Designing a minibinder for a Nostocales response regulatory domain

How does a small protein grip a surface where oily side chains sit among amides and charges? Covering nonpolar groups is generally favorable, but a polar group stripped of its water needs a new partner. That is the problem at this site on a response regulatory domain-containing protein from Nostocales.

The target, possibly one domain of the full protein: MKYKNLEKAKAIIADNEGNNQLCLTFALEQEGWEVSQVQEGQETIEKVLEWRPDLLILDYHMLELTKVDISQLLPLHGIKPAVLLISSDSDLEKIASCFAIAYYLYKPFDIAEFLKTINSAYENYLNWRRYSQAVCQ

The starting binder, 81 residues long: DDDDEEEDEEVRFYFAMLYQIALFLEGQAGDDELKEQLKSIMEKIEEARDDGDVSTEKKYRKFRKLLARMKRVYREIKKQQ

Predicted starting complex, target first:
């Protein structure tokens, strides 16, 4: 209710196995997100730069395929989306730390866990965005 | 075969998520026809999930088909709002 926004927040789901991530798209769309899916590393970078999403959901395999450090690249273009890293890899916490990604999920997870983590990441993004707008004024 | 079990567990995870979404949409559907389509989708999810004689790749193909059906039902529900 407090977040009644006529313009939808935008999310990108980046996974080279796109069909497996379509359930996450449904979950986000029911929460009011506008969602776009990308299946290749170069396409991911291009879409993020063009569409400038509020949320970027990355499978770790896709992160490797980008062949760029998104934590370094995106700020250079003035883009700081909320980022959620997803993997079944037991080293996920270390990987997230290496890329300065604060939010991550181990597979398998349920939809409630996914949405809870998304909400936390988005609230953090909104706080940063409000701070940035105040400073620039 | 350990790889097959891990991949089969992953596809079961996605079936479980799709089932949860279908159940939620069934509660929101105001139309008996849409409710019946969602119940049919849920039944087929259970069948595919529990079929031990089907390869993981075939399960992924069934998942994609069920997801496409669910997307069509979802669009119909959104039109009625």
């Amino acid at each position: 209710m407090k977040y009644k926004n006529l313009e939808k927040a935008k999310a990108i789901i980046a996974d080279n196995e796109g069909n497996n991530q379509l359930c996450l798209t449904f979950a986000l769309e029911q929460e009011g997100w506008e969602v776009s899916q990308v299946q290749e590393g170069q396409e991911t970078i291009e879409k993020v730069l063009e569409w400038r999403p509020d949320l970027l959901i990355l499978d770790y395999h896709m992160l490797e395929l980008t062949k760029v450090d998104i934590s370094q690249l995106l700020p250079l273009h003035g883009i700081k989306p909320a980022v959620l890293l997803i993997s079944s890899d037991s080293d996920l916490e270390k990987i997230a730390s290496c890329f300065a990604i604060a939010y991550y999920l181990y597979k398998p997870f349920d939809i409630a866990e996914f949405l809870k983590t998304i909400n936390s990441a988005y609230e953090n993004y909104l706080n940063w965005r409000r701070y940035s707008q105040a400073v620039c004024q | 075969d350990d790889d097959d079990e891990e991949e089969d567990e992953e596809v079961r995870f996605y079936f479980a998520m799709l089932y949860q979404i279908a159940l939620f949409l069934e509660g929101q559907a105001g139309d008996d026809e849409l409710k019946e389509q969602l119940k049919s989708i849920m039944e087929k999810i259970e069948e595919a999930r529990d079929d031990g004689d089907v390869s993981t790749e075939k399960k992924y193909r069934k998942f994609r088909k069920l997801l496409a059906r669910m997307k069509r039902v979802y669009r119909e529900i959104k039109k009625q709002q």

Every structure and binding outcome here is computed from models of the complex, and none is measured. Each candidate changes the reference, meaning the best binder so far, and is compared with it. Changes carry forward only when a candidate becomes the new reference.

If D32E were made in the binder's second helix, would binding suffer? The starting design has no reliable placement on the target, so its Asp32 has no assignable contacts.

Prediction: No, it would hold about steady. The longer side chain keeps the same charge, the placement stays uncertain, and the starting design remains the reference.

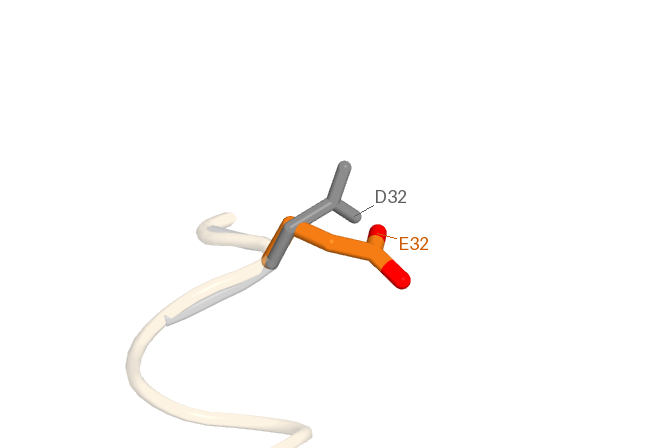
D32E, with the old binder laid onto the new pose, the old side chain gray and the new one orange; target residues, blue in close-ups, are too distant to appear. Only one of the repeated predictions is pictured each time, with dashes for its possible hydrogen bonds; only those that persist from model to model count as bonds in the text.

True or false: I21Q weakens binding? The binder's Ile21 sits in the first helix, its partners likewise undefined.

Prediction: False; binding barely shifts. Neither version settles into a dependable pose, so the tie says little about what this position needs.

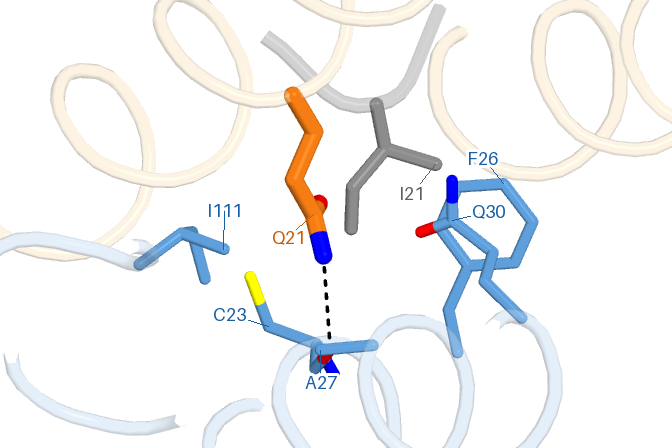
I21Q beside target Cys23, Phe26 and Ile111.

Where does F24R land relative to the reference? It puts a positive charge in place of the binder's Phe24, a first-helix ring with no established partner.

Prediction: Above it. The binder now takes a defined pose, with its Arg24 forming a salt bridge to target Glu31. Pairing these charges plausibly helps fix the helix in place. F24R carries forward.

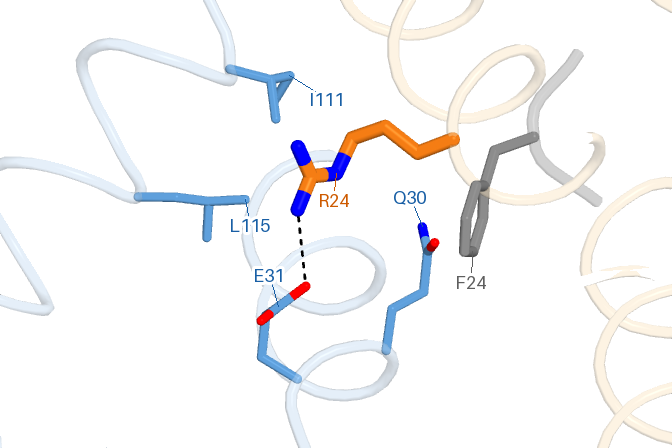
F24R near target Gln30, Glu31, Ile111 and Leu115.

K71F: good idea or bad idea for binding? In the binder's third helix, Lys71 rests against target Phe26.

Prediction: Bad idea; binding drops, and the pose becomes uncertain. Two neighboring rings might seem a natural match, but lysine's flexibility and charge may be more useful with target Glu29 close by.

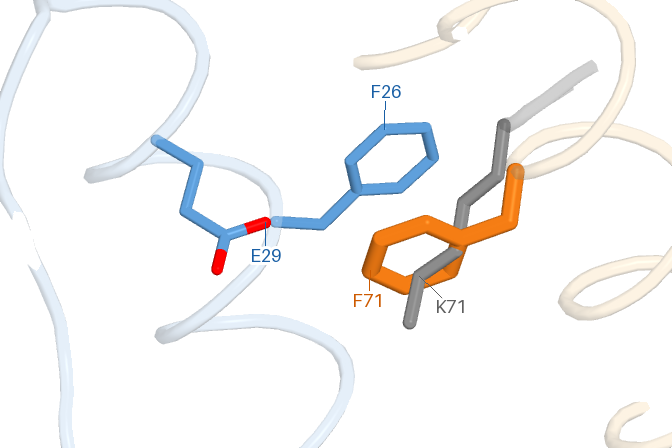
K71F with target Phe26 and Glu29.

Would Q20M be worth keeping? The binder's Gln20, in the first helix, lies against target Asp110 and Ile111 and hydrogen bonds to the latter's backbone.

Prediction: No, binding declines with it, and no clear pose emerges. Methionine has a similar length but lacks the amide, so losing the backbone hydrogen bond is a likely cause.

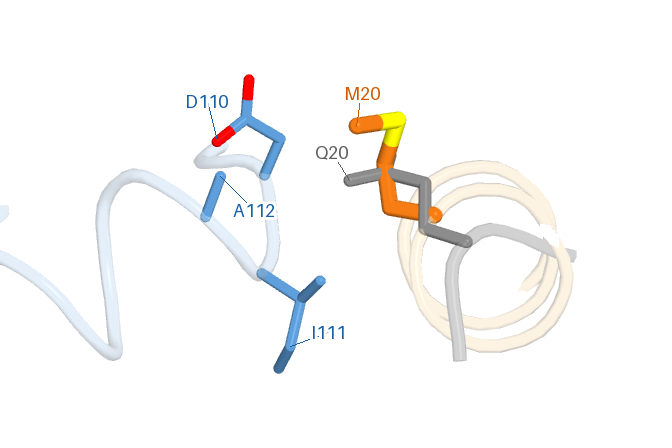
Q20M beside target Asp110, Ile111 and Ala112.

Is E10D likely to harm binding? The binder's Glu10, early in the first helix, sits near another negative charge, target Glu17.

Prediction: No, it is likely neutral. Asp10 finds no consistent partner, and binder Arg64 loses its hydrogen bond to target Asn19. Reduced repulsion may offset that loss. The reference keeps Glu10.

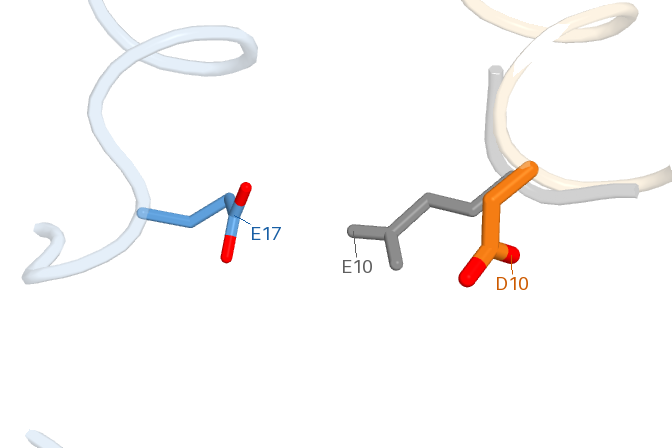
E10D near target Glu17.

If Y14R, M17V and I21V were made together in the first helix, would binding suffer? Binder Tyr14 touches target Asn19 and Asn20. Binder Met17 and Ile21 both meet target Cys23 and Ile111, with the former also reaching target Leu24 and the latter target Phe26.

Prediction: Yes, binding would suffer badly, and the pose loses definition. Two short valines probably leave the nonpolar patch underfilled, though their effect cannot be separated from the loss of the tyrosine.

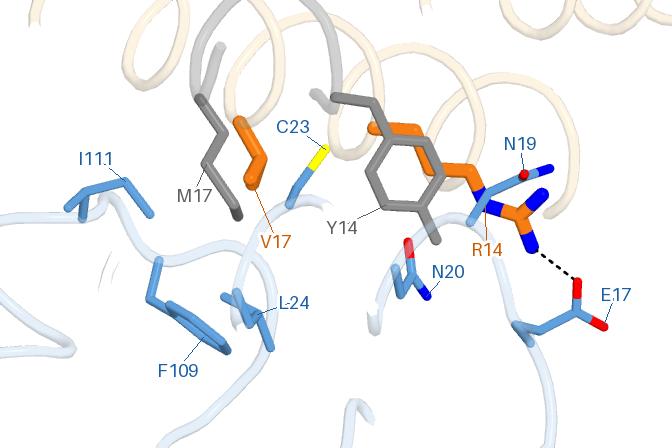
M17V and Y14R among target Asn19, Asn20, Cys23, Leu24 and Ile111.

True or false: I21W, Y74N and Q81E together weaken binding? Binder Ile21 contacts target Cys23, Phe26 and Ile111. Tyr74, in the binder's third helix, leans on target Phe26 and Gln30 and hydrogen bonds to the backbone of target Glu29. The binder's terminal Gln81 has no regular partner.

Prediction: True, binding weakens, and the binder cannot be placed reliably. Tryptophan may crowd the patch, while asparagine may cover too little of target Phe26.

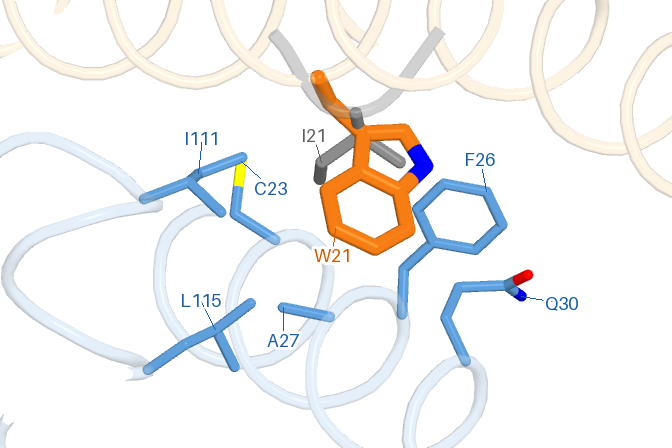
I21W among target Cys23, Phe26, Ala27 and Ile111.

Where does the candidate with M17G, M70I and K71F land relative to the reference? Binder Met17 covers target Cys23, Leu24 and Ile111, while binder Met70 and Lys71 meet target Phe26 from the third helix.

Prediction: Below it, with an unresolved pose. Glycine removes a side chain and tends to loosen helices, but K71F is already unfavorable alone, so the cost of the other changes is unknown.

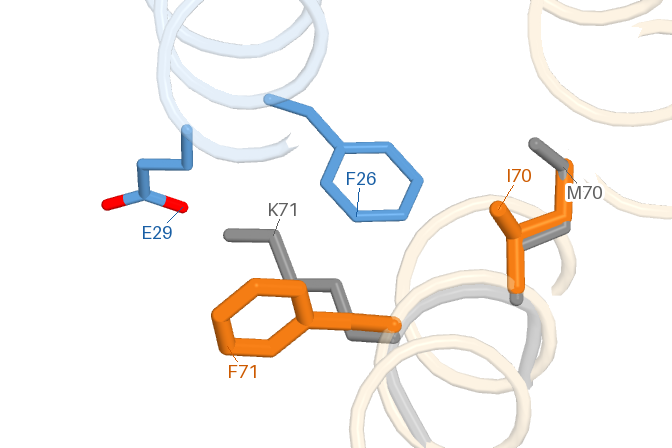
K71F and M70I near target Phe26 and Glu29, with the candidate laid onto the earlier design's pose.

R24Y, R64K and M70E: good idea or bad idea? Binder Arg24 pairs with target Glu31. In the binder's third helix, Arg64 hydrogen bonds to target Asn19 and touches target Leu22, while Met70 lies against target Phe26.

Prediction: Bad idea; binding drops steeply and no trustworthy pose remains. Removing the salt bridge and putting a carboxylate against a nonpolar ring could both contribute.

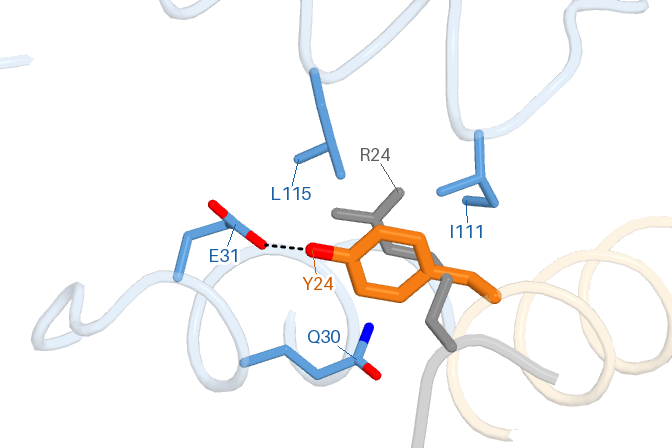
R24Y near target Gln30, Glu31, Ile111 and Leu115.

Would Q20F be worth adopting? It puts a ring where binder Gln20 meets target Asp110 and hydrogen bonds to the backbone of target Ile111.

Prediction: No, binding declines, and the placement becomes doubtful. Both nonpolar replacements fall short, which suggests that this target loop favors a hydrogen-bonding partner.

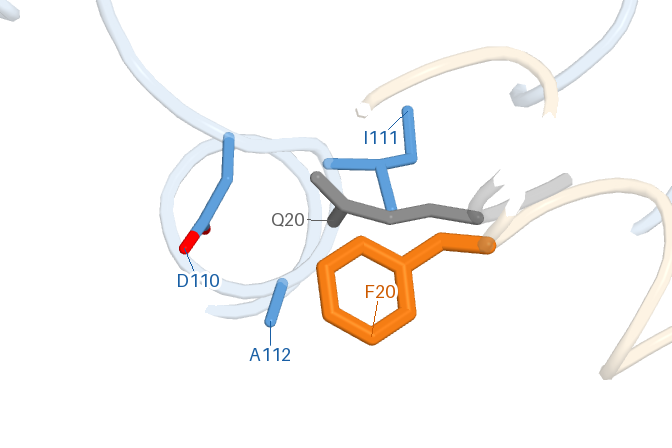
Q20F beside target Asp110, Ile111 and Ala112.

Is L67W likely to harm binding? The binder's Leu67, in the third helix, nestles against target Leu22 and Phe26.

Prediction: Yes, it is likely harmful. Without a dependable pose the contacts offer no explanation, though tryptophan's fused rings may be the wrong shape for this space.

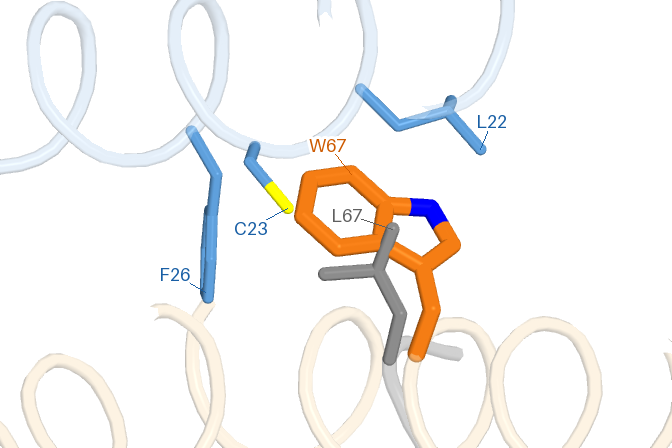
L67W with target Leu22, Cys23 and Phe26.

If K78R were made, would binding suffer? The binder's Lys78, late in the third helix, makes no lasting contact with the target.

Prediction: No, it would hold about steady. Arginine keeps the charge and also finds no regular partner, so the reference stays as it is.

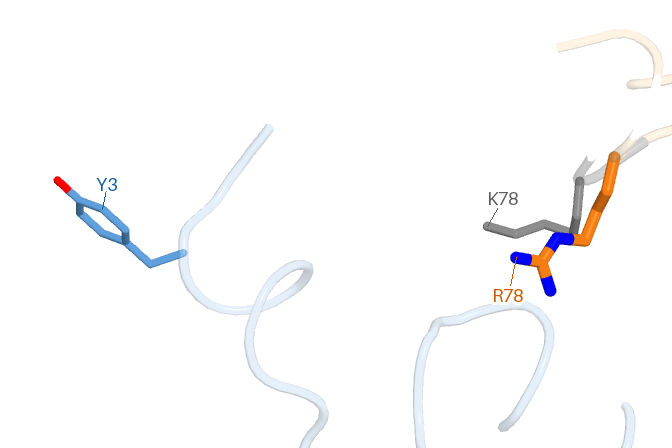
K78R with target Tyr3.

True or false: Q28R weakens binding? The binder's Gln28, at the end of the first helix, only grazes target Gln30.

Prediction: False, binding strengthens. Arg28 hydrogen bonds to the backbone of target Gln30, probably because its longer side chain can reach the carbonyl. Q28R joins F24R in the reference.

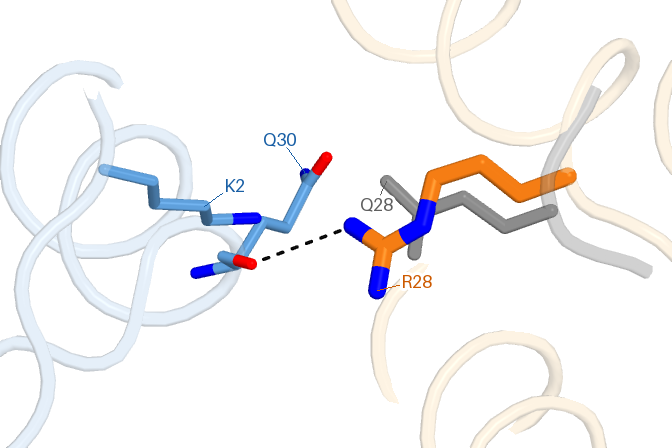
Q28R near target Lys2 and Gln30.

Where does L67P land relative to the reference? It replaces the binder leucine that sits against target Leu22 and Phe26.

Prediction: Below it. Pro67 hardly reaches either residue, and binder Phe63 loses contact with target Asn19 and Cys23. Along the binder's first helix, Phe13 and Met17 pick up target Asn20, while Tyr14 trades it for target Cys23. Proline probably distorts the third helix, shifting the wider interface.

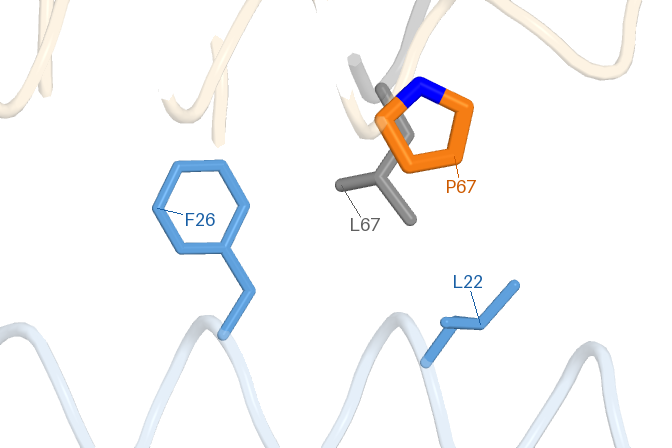
L67P beside target Leu22 and Phe26.

F13Y, L25I and L67K: good idea or bad idea? In the binder's first helix, Phe13 lies along target Lys107, Pro108 and Phe109, and Leu25 meets target Phe26 and Gln30. Binder Leu67 touches target Leu22 and Phe26.

Prediction: Bad idea; binding falls sharply. New hydrogen bonds link binder Tyr13 to the target's Phe109 backbone, binder Lys67 to target Asn19, and binder Tyr74 to target Glu29. Yet neither Ile25 nor Lys67 covers target Phe26, and other contacts lapse, including binder Leu18 with target Cys23. The added bonds apparently cannot repay the lost nonpolar contact.

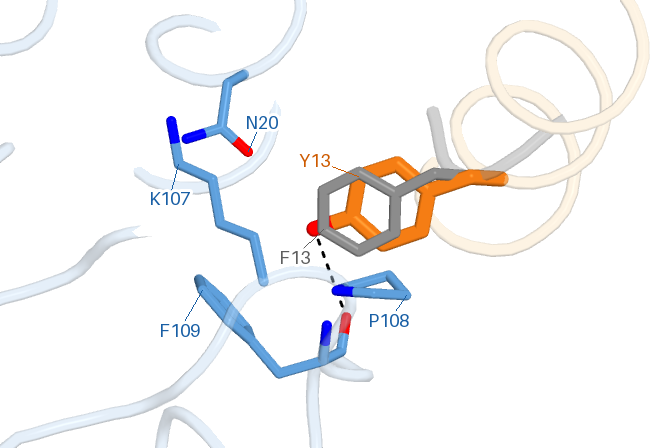
F13Y with target Asn20, Lys107, Pro108 and Phe109.

Would F13W, L18V and R24L, all in the first helix, be worth keeping? Binder Phe13 rests on the target loop from Lys107 to Phe109, binder Leu18 touches target Cys23, and binder Arg24 pairs with target Glu31.

Prediction: No, binding declines. Trp13 keeps the loop contacts and adds a hydrogen bond to the target's Phe109 backbone, but Val18 scarcely reaches target Cys23 and Leu24 cannot form the salt bridge. Binder Arg64 also lets go of target Asn19 and Leu22. Together the losses seem to outweigh the gain.

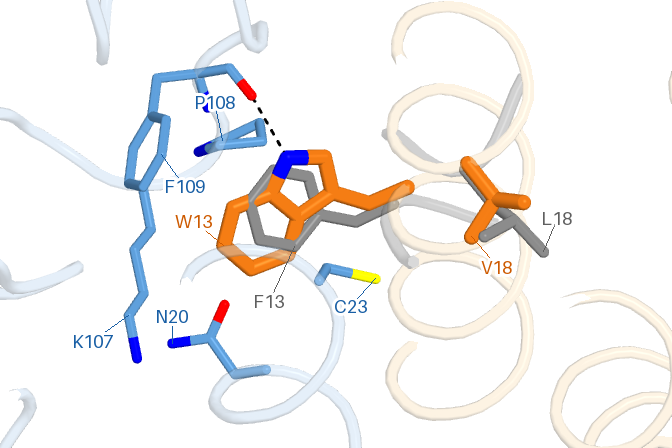
F13W and L18V near target Cys23, Lys107, Pro108 and Phe109.

Are Y60Q, L67Y and Y74F, all in the third helix, likely to harm binding? Binder Tyr60 touches target Asn19, and binder Leu67 meets target Leu22 and Phe26. Binder Tyr74 contacts target Phe26 and Gln30 and hydrogen bonds to the target's Glu29 backbone.

Prediction: No, they are likely to help greatly. Tyr67 keeps both of leucine's partners and adds a hydrogen bond to the backbone of target Leu22. Phe74 lies against target Phe26, Glu29 and Gln30, while Gln60 just brushes target Asn19. Elsewhere, binder Glu10 gains a hydrogen bond to target Asn20 and a salt bridge to target Lys107, and binder Phe13 replaces Tyr14 against target Asn20. Adding polar bonds while preserving nonpolar cover may explain the gain, though no single change can be credited. All three carry forward.

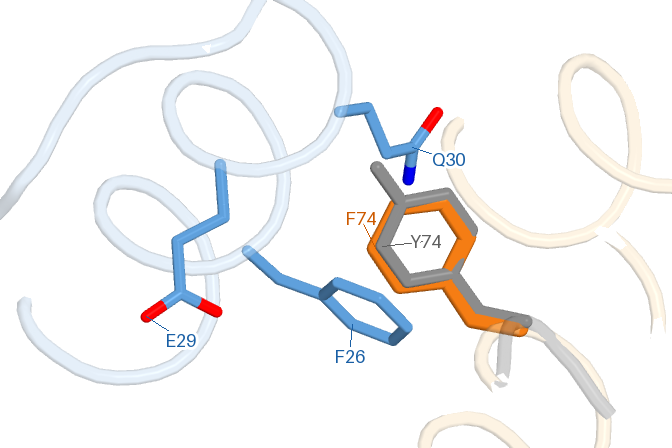
Y74F beside target Phe26, Glu29 and Gln30.

If F13L, R28F and Y67L were made, would binding suffer? Binder Phe13 spans target Asn20 and the Lys107 to Phe109 loop. Binder Arg28 and Tyr67 hydrogen bond to the target backbone at Gln30 and Leu22 respectively, with the tyrosine also covering target Leu22 and Phe26.

Prediction: Yes, it would suffer severely. Leu13 only skims the target, Phe28 finds no stable partner, and Leu67 keeps the nonpolar contacts without the hydrogen bond. Salt bridges from binder Glu10 to target Lys107 and from binder Lys71 to target Glu29 also disappear. The decline probably reflects several of these losses.

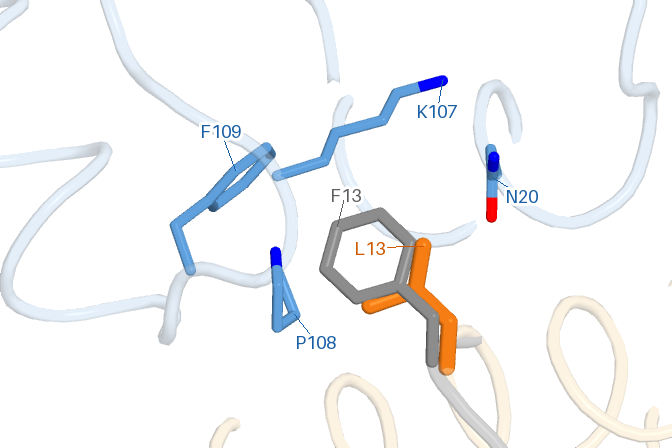
F13L with target Asn20, Lys107, Pro108 and Phe109.

The best design overall carries F24R, Q28R, Y60Q, L67Y and Y74F. It is predicted to bind far better than the starting design, through a confidently modelled interface.

Its sequence: DDDDEEEDEEVRFYFAMLYQIALRLEGRAGDDELKEQLKSIMEKIEEARDDGDVSTEKKQRKFRKLYARMKRVFREIKKQQ

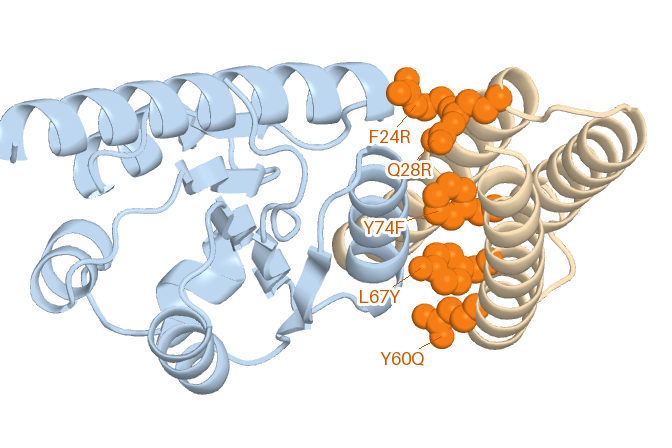
The whole final complex, with the target pale blue, the binder pale orange and the side chains that differ from the start as orange spheres.

What does this target want from a binder? The predictions favor a nonpolar center supplied by two helices. From the binder's first helix, Met17, Leu18, Ile21 and Leu25 cover the patch around target Cys23, Phe26 and Ile111. From its third, Phe63, Tyr67, Met70 and Phe74 cover target Leu22, Cys23 and Phe26. Rings at binder positions 13 and 14 extend the contact toward target Pro108 and Asn19.

Around that center, the predictions favor polar side chains that reach specific partners. Single changes support arginine at binder position 24 for target Glu31, arginine at 28 and glutamine at 20 for the target backbone, and lysine at 71 near target Glu29. Tyrosine at 67 and phenylalanine at 74 are supported only in combination. Binder Glu10 pairs with target Lys107 in the final model, although shortening it in an earlier reference makes little difference.

The predictions argue against proline or tryptophan at binder position 67, nonpolar replacements at 20, and phenylalanine at 71. Less directly, they warn against shrinking the central side chains or putting charges at 67 and 70. Extra hydrogen bonds appear most useful when the nonpolar center stays covered.